The target is a DUF1436 family protein from Burkholderia: MSDVKPWRGAAIYRNQDFIFIGTQSGYRVSIADPDGGSYFLDADADDETLGRCLNDALLKSRFITPQQRAENQLFFDFRLVGENYKKWVDGLLTRFGYKTKQALFKKMILCHAKVVDGVLTLDPNRHDKLEAWEGLGDDAKVILPFESPEAEIGAALRVALDRCIP

The starting binder is a nanobody (VHH) of 122 residues: EVQLVESGGGLVQPGGSLRLSCAASGFTSDIDSESWVRQAPGKGLEWIGEIDDGGSIDYNPSLKSLVTISRDNSKNTLYLQMNSLRAEDTATYYCTAASKRYSSPFGHLRYWGQGTTVTVSS

Modelled complex:
Amino acid sequence: MSDVKPWRGAAIYRNQDFIFIGTQSGYRVSIADPDGGSYFLDADADDETLGRCLNDALLKSRFITPQQRAENQLFFDFRLVGENYKKWVDGLLTRFGYKTKQALFKKMILCHAKVVDGVLTLDPNRHDKLEAWEGLGDDAKVILPFESPEAEIGAALRVALDRCIP
Amino acid sequence: EVQLVESGGGLVQPGGSLRLSCAASGFTSDIDSESWVRQAPGKGLEWIGEIDDGGSIDYNPSLKSLVTISRDNSKNTLYLQMNSLRAEDTATYYCTAASKRYSSPFGHLRYWGQGTTVTVSS
Repeated sequence: MSDVKPWRGAAIYRNQDFIFIGTQSGYRVSIADPDGGSYFLDADADDETLGRCLNDALLKSRFITPQQRAENQLFFDFRLVGENYKKWVDGLLTRFGYKTKQALFKKMILCHAKVVDGVLTLDPNRHDKLEAWEGLGDDAKVILPFESPEAEIGAALRVALDRCIP
Repeated sequence: EVQLVESGGGLVQPGGSLRLSCAASGFTSDIDSESWVRQAPGKGLEWIGEIDDGGSIDYNPSLKSLVTISRDNSKNTLYLQMNSLRAEDTATYYCTAASKRYSSPFGHLRYWGQGTTVTVSS
């Protein structure tokens, strides 16, 4: 018997050069899903583009129950998650021409997206350490129906991103 | 910060039992869920089971009959009781935990112990 409500998830990162939207999946906690959506957008992408990419990333999210975990052990292999993270960072350094992780992450902001029972919650974060972020609390969250038009989802995401603290 | 330290590993005879401990210290109110994993020599990580902050426990079905996870909240200590041990249970056993509040780029921030080694041998 599961006490966790099914959810869909994504993470959104923005720095001076790009917005990245990636699918997150799991059960109790979220983990980047290597089989999910992965979208790089210009830092000034419009609301409809943001909403479309976020919606697609959320739709690719997998809720993987404990009963299904044996069939998905690689997804929960935290050593492999660490290897995939290193590859992701190295790819960003190459793609955007950063010489160091500091240049990549210094002004990076993070917002989480989570859908539960048809309700989309956007959770802006503060930058805590170079590669770590902390939520700002319930008052900062942006909440709307998941079935909203893509432009409205994108506008809501932009509001949440603007609330983040680099 | 959260620190996790495993203990209780060592040499045990086949058929024997062993209890491993994972002591948590630091900002332990940040711990969302805690897991036991193991890695046998030359093999990948194998999930054993997980307990959430409310005490709900999930086990790897293939290990469920051999292990019991428990937690003593007054000591901030997670336990793994293992019974009927076999040579194939020889591994390094790790305690790991997910943060409630903090994220890394690929998900919730995760804390790791250094591991404790269990050797099952005659």

Residues are numbered sequentially along each chain, with no antibody numbering scheme. All structures and binding outcomes here are predictions, with no experimental measurements behind them.

The site has three main parts. A basic patch formed by target R28 and R69 faces the binder's acidic CDR2 residues E50, D52 and D58. An aromatic surface around target Y13, Y85, W88 and W133 receives binder P105 and F106 in CDR3, a loop that also pairs its backbone with target S30, A32 and W133. Alongside, target D77 to R79 meet the binder's framework at Q39, L45 and W112.

Each step makes one or more replacements in the template, meaning the best design so far. Replacements always refer to the binder.

## Step 1: positions 52, 105 and 107

With D52->W, P105->V and G107->L together, computed binding goes down sharply, and the starting design remains the template. The variant cannot be placed reliably, so only the old contacts are informative. Binder D52 forms a salt bridge with target R28, P105 sits among the target's aromatic rings, and G107 lies at the edge of contact with target Q24, S30 and I31. Lost charge, altered loop shape or crowding could each be responsible.

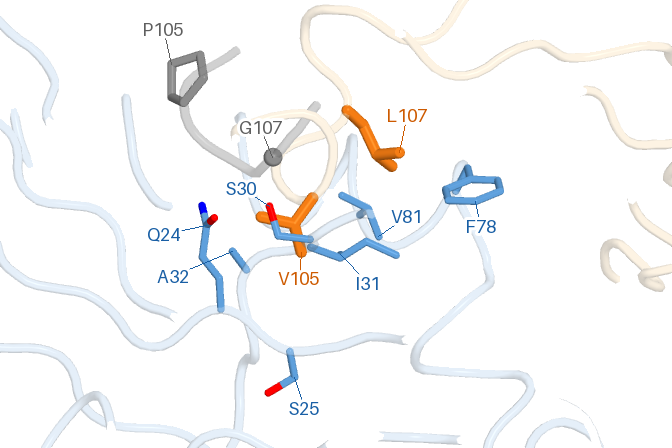
P105->V and G107->L overlaid on the template's pose near target Q24, S30, I31 and A32, with old side chains gray, new ones orange and target residues blue. Throughout, dashed lines are the polar contacts of just the one model drawn; the text counts only contacts that most of the models share.

## Step 2: position 50

E50->W alone is computed to be strongly unfavorable and is dropped. The glutamate bridges target R28 and R69, whereas the tryptophan variant has no dependable binding mode. A bulky neutral ring probably suits this spot poorly, since it takes more room and offsets neither arginine's charge.

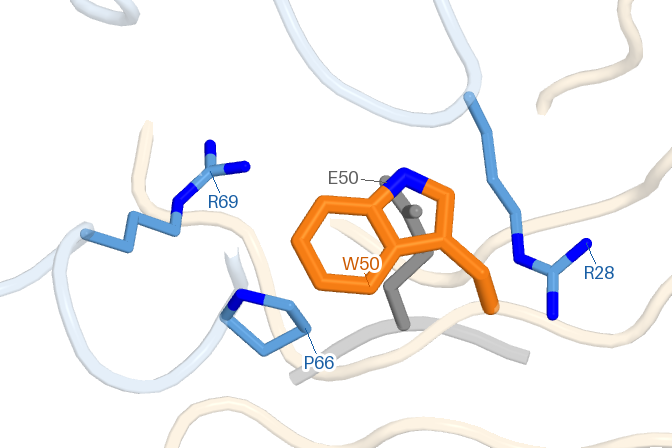
E50->W beside target R28, P66 and R69.

## Step 3: positions 33, 98 and 101

S33->R, A98->S and R101->K come out about level in the prediction, so the template stands. Lysine preserves the salt bridge to target E134, while serine loosens the contact with target V29. The new arginine reaches target R28, bringing like charges together, and binder E50 loses its bridge to that residue. Small gains and losses may be cancelling.

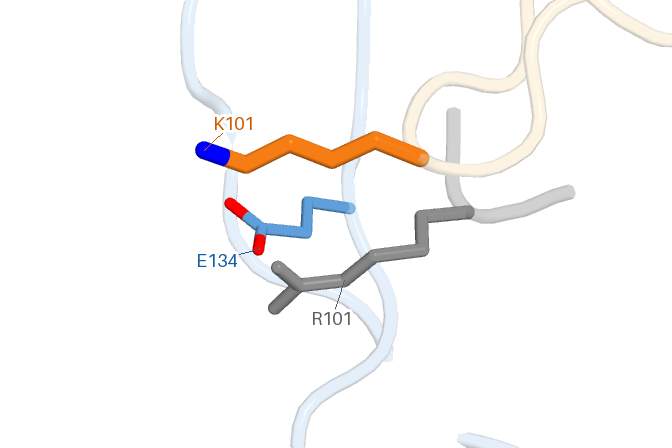
R101->K next to target E134.

## Step 4: positions 58, 98 and 106

The combination of D58->V, A98->R and F106->Y is far inferior by the score and is discarded. In the template, D58 pairs with target R28, A98 touches target V29, and F106 nestles against target V81, Y85 and W88. No trustworthy complex emerges for the variant. Removing an acid and adding an arginine near a basic patch is a plausible cause, though the tyrosine's hydroxyl could also contribute.

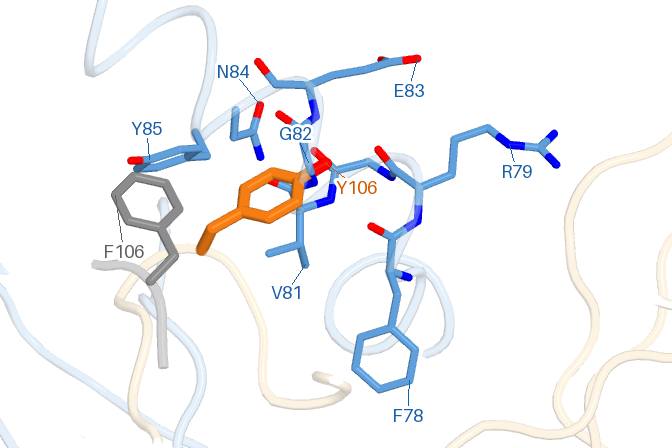
F106->Y superposed on the template's pose, with target F78 through Y85.

## Step 5: position 101

R101->Y comes out behind in the prediction and is not kept. The salt bridge to target E134 gives way to a backbone hydrogen bond with target G135, and the binder shifts. Its F106 and L109 now reach target F78, but its framework loses the Q39 hydrogen bond to target R79 and the L45 contact with target D77. The cost may lie in this rearrangement as much as in the missing charge.

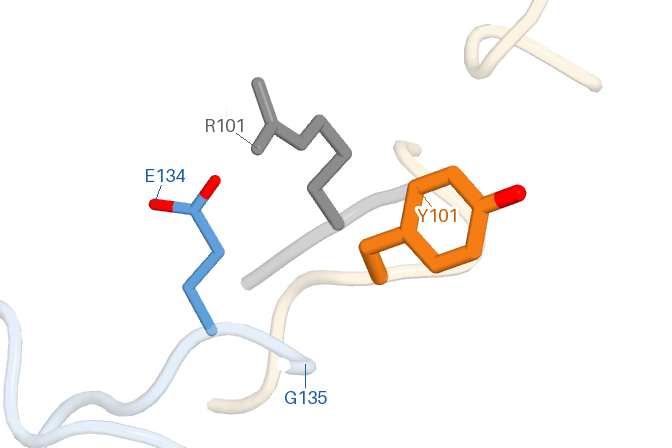
R101->Y with target E134 and G135.

## Step 6: positions 58, 102 and 108

Computed binding goes down with D58->L, Y102->K and H108->L, leaving the template unchanged. Leucine at 58 lies against target Y27 and P66 but cannot form the salt bridge to target R28. Lysine at 102 still touches target E134, and leucine at 108 stays on target V29 while losing the backbone bond to target S30. Binder P105 also slips away from part of the aromatic surface, so the penalty has several possible sources.

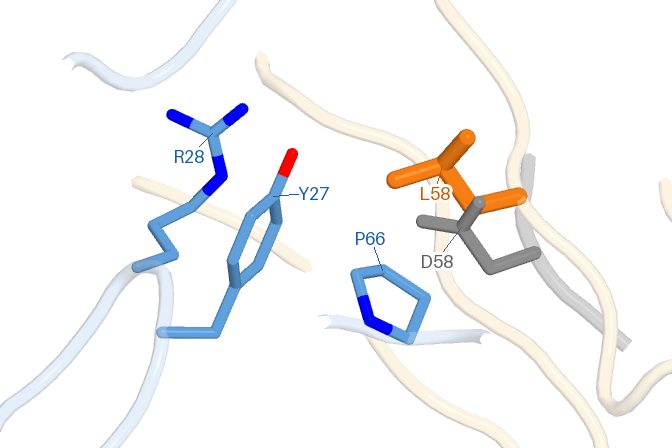
D58->L among target Y27, R28 and P66.

## Step 7: positions 50, 52 and 58

E50->K, D52->E and D58->G fall far behind in the prediction and are set aside. All three original acids pair with target R28, and E50 also pairs with target R69. The variant, which has no reliable placement, reverses one charge, removes another and lengthens the remaining acid. Repulsion from the basic patch is a likely explanation.

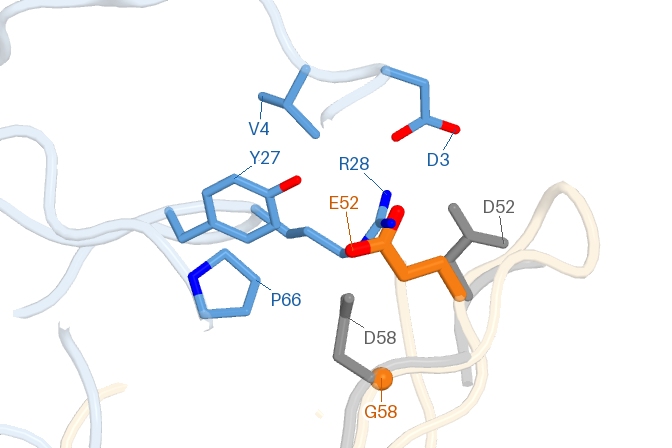
D58->G and D52->E overlaid on the template's pose, near target D3, Y27, R28 and P66.

## Step 8: positions 58, 98 and 105

Together, D58->I, A98->Q and P105->V are computed to be unfavorable, and none is retained. Glutamine maintains the contact with target V29, although binder H108 loses its own. Valine preserves proline's aromatic contacts and the backbone bond to target Y13, giving up target E131. Isoleucine, like leucine earlier, trades the salt bridge with target R28 for contact with target Y27. That recurring loss suggests the acid matters, without isolating it.

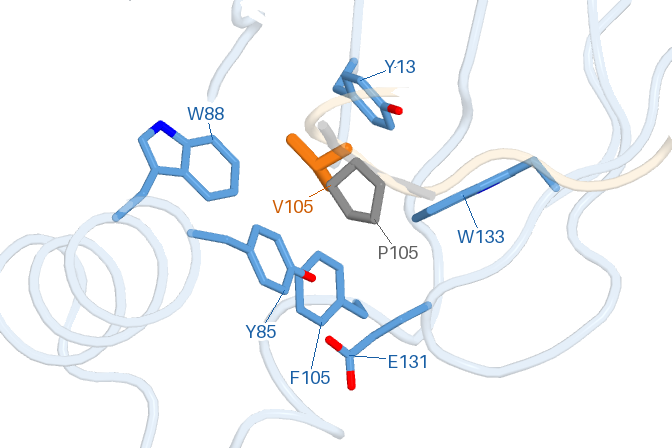
P105->V amid target Y13, Y85, W88, F105, E131 and W133.

## Step 9: position 103

S103->N leaves computed binding essentially unchanged, and serine stays. The serine hydrogen bonds to target H112, while the longer asparagine rests against that ring and bonds to target N125 instead. Backbone pairing with target W133 survives, so this looks like an even exchange of polar partners.

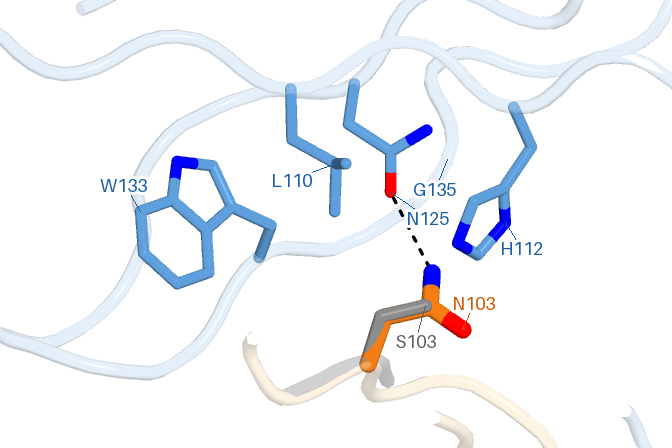
S103->N near target H112, N125 and W133.

## Step 10: position 106

F106->W roughly ties with the template by the score and is not adopted. Tryptophan keeps the backbone bond to target A32 and the packing against target N84, Y85 and W88. Contact with target V81 disappears, as does the bridge from binder D58 to target R28. The site seems to accommodate a larger ring without net benefit.

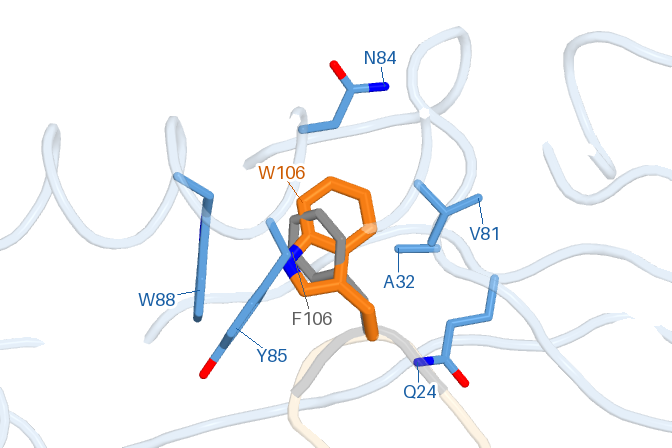
F106->W against target A32, V81, N84, Y85 and W88.

## Step 11: positions 102, 104 and 108

With Y102->R, S104->T and H108->N, computed binding goes up, and this variant becomes the template. Arginine keeps the contact with target E134 and adds a salt bridge to target D128, despite the nearby positive charge of target K129. Position 104, previously marginal, now makes a backbone hydrogen bond to target Y13. Asparagine retains the backbone pairing with target S30 and adds a side-chain bond to that same backbone. Binder R101 also gains a backbone bond to target G135. Better polar matching along CDR3 probably accounts for the gain, but no single replacement can claim it.

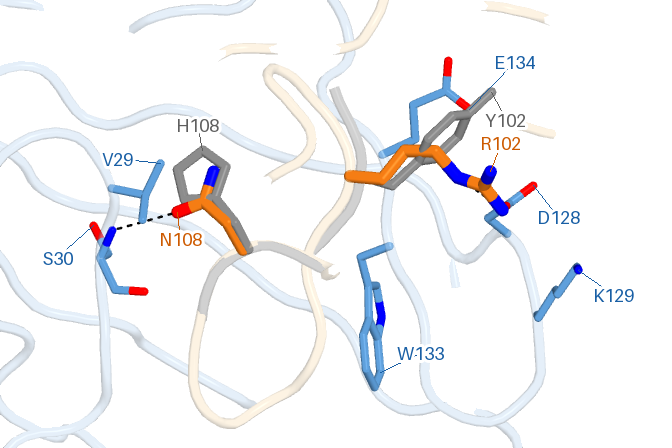
Y102->R and H108->N with target V29, S30, D128, K129 and E134.

## Step 12: positions 50, 104 and 107

E50->H, T104->D and G107->A are markedly inferior by the score, so the template holds. The model finds no convincing arrangement for this variant. Histidine removes the acid between target R28 and R69, echoing step 2. An aspartate near target E131 and an added methyl group near target I31 could compound the damage.

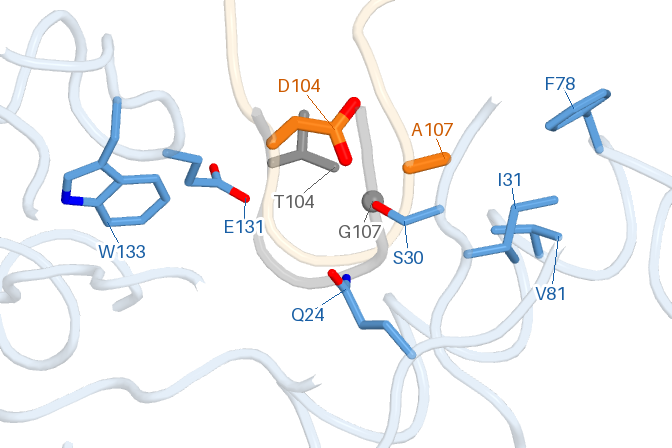
G107->A and T104->D near target Q24, S30, I31, E131 and W133.

## Step 13: position 108

N108->D makes no appreciable difference to computed binding, and asparagine is retained. Aspartate reproduces both the contact with target V29 and the hydrogen bonding to target S30. Either small polar side chain appears to serve, regardless of charge.

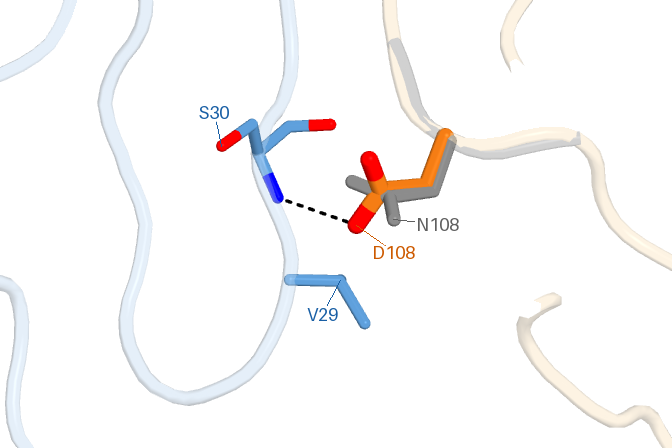
N108->D alongside target V29 and S30.

## Step 14: positions 106, 108 and 110

F106->P, N108->P and R110->Q are computed to be about neutral and are not carried forward. Proline at 106 keeps the backbone bond to target A32 and touches target Y85, but sheds the other packing. Proline at 108 loses the hydrogen bonds to target S30, and glutamine at 110 leaves target F78. Binder E50 also loses target R69, while binder L45 gains target F78 and binder S56 bonds to target D3. The contacts do not readily explain why so much loss is tolerated.

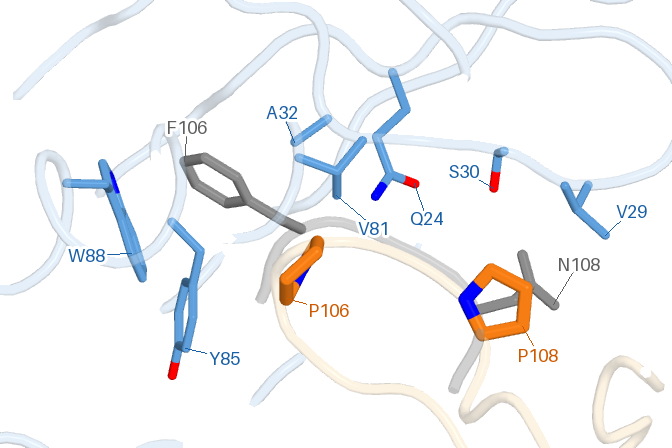
F106->P and N108->P with target V29, S30, A32, Y85 and W88.

## Step 15: position 100

K100->L comes out far ahead in the prediction and gives the new template. The lysine has no persistent partner, whereas leucine settles against target V29. Covering that valine with a nonpolar side chain, and removing a positive charge near target R28, could both help. Elsewhere, binder L45 and P61 gain contact with target F78 and Q67 respectively, while binder R101 eases off target E134 and binder F106 off target V81.

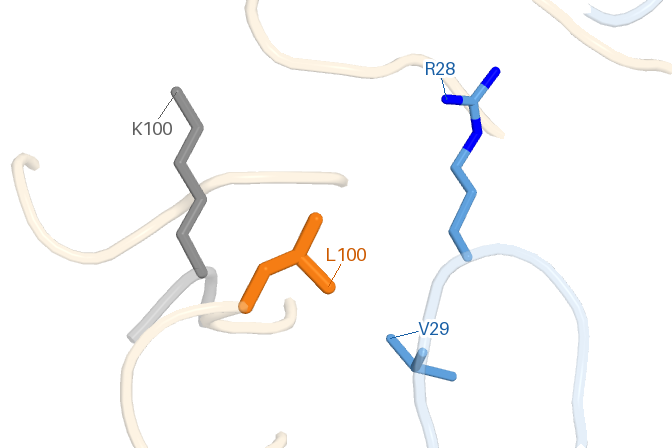
K100->L beside target R28 and V29.

## Step 16: position 33

S33->V is computed to be favorable and joins the template. Serine in this CDR1 position only grazes target R28 and V29. Valine rests against R28, plausibly supplying nonpolar contact without the like charge that arginine brought in step 3. Binder P61 also reaches target P66, and binder F106 regains target V81.

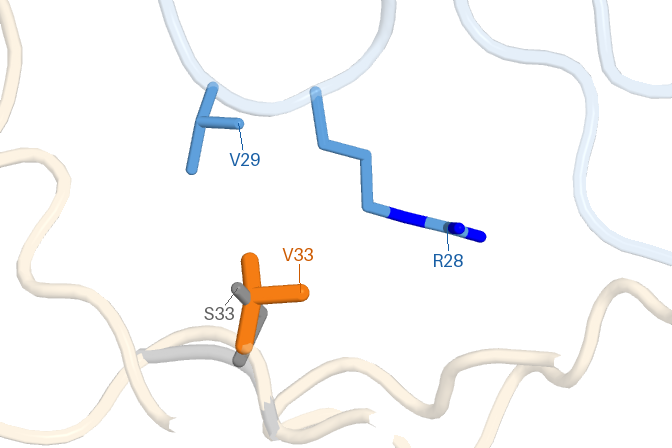
S33->V next to target R28 and V29.

## Step 17: position 101

With R101->Q, computed binding holds steady, and the template keeps arginine. In this template the residue engages the target only through a backbone bond to G135, which glutamine also makes. The positive charge therefore seems dispensable here, and the earlier tyrosine result may reflect the shift that accompanied its ring.

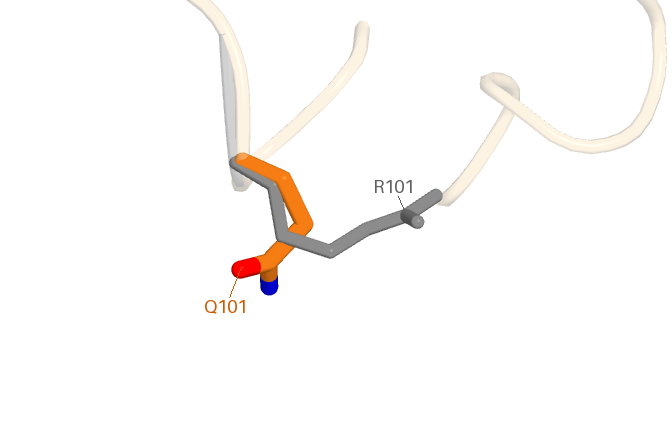
R101->Q, with no target residue close enough to be drawn.

## Step 18: positions 52, 100 and 107

D52->L, L100->N and G107->A send computed binding down steeply and are rejected. Leucine at 52 still touches target R28 but forfeits the salt bridge, and asparagine at 100 largely withdraws from target V29. Alanine gains contact with target I31, though that need not be helpful in a tight space. Given step 15, losing L100 probably contributes, but the effects cannot be separated.

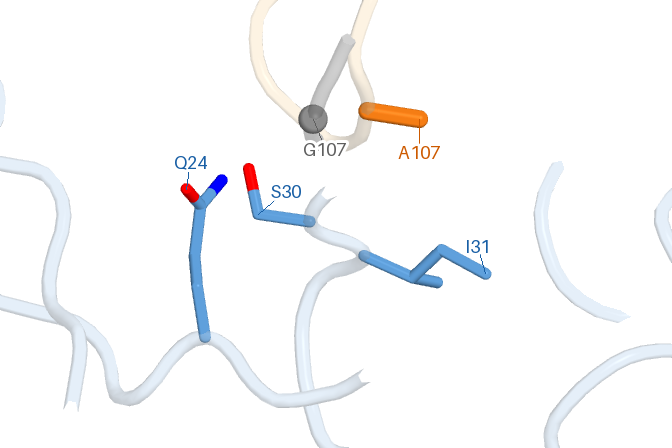
G107->A near target Q24, S30 and I31.

## The resulting design

The best design is the template from step 16, carrying S33->V, K100->L, Y102->R, S104->T and H108->N. It comes out far ahead of the start in the prediction, and its interface is modelled with confidence.

Its sequence is: EVQLVESGGGLVQPGGSLRLSCAASGFTSDIDVESWVRQAPGKGLEWIGEIDDGGSIDYNPSLKSLVTISRDNSKNTLYLQMNSLRAEDTATYYCTAASLRRSTPFGNLRYWGQGTTVTVSS

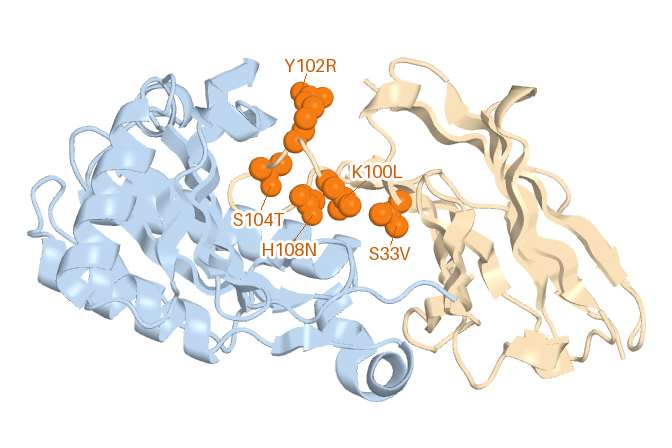
The whole final complex, with the target pale blue, the binder pale orange and side chains that differ from the start as orange spheres.

## What this target wants

The predictions favor an acidic CDR2 facing target R28 and R69. The evidence is most direct for binder E50, while D52 and D58 are supported by steps with several replacements. Beside those salt bridges, aliphatic side chains bring the clearest individual gains: leucine at binder position 100 against target V29, and valine at 33 against target R28.

In CDR3, the favored design pairs its backbone with target S30, A32, W133 and G135, and sets binder P105 and F106 on the aromatic surface. Binder R102, T104 and N108 help as a group, with the arginine reaching target D128. There is latitude for glutamine at 101, asparagine at 103, tryptophan at 106 and aspartate at 108, and one combination even tolerates prolines at 106 and 108. The binder's framework Q39, L45 and W112 cover target D77 to R79, although no step tests them.

The predictions argue against removing the CDR2 acids, putting lysine back at 100 or placing tyrosine at 101. Every variant that enlarges binder G107 or carries P105->V also falls behind, always alongside other replacements, so keeping that glycine and proline is the cautious choice.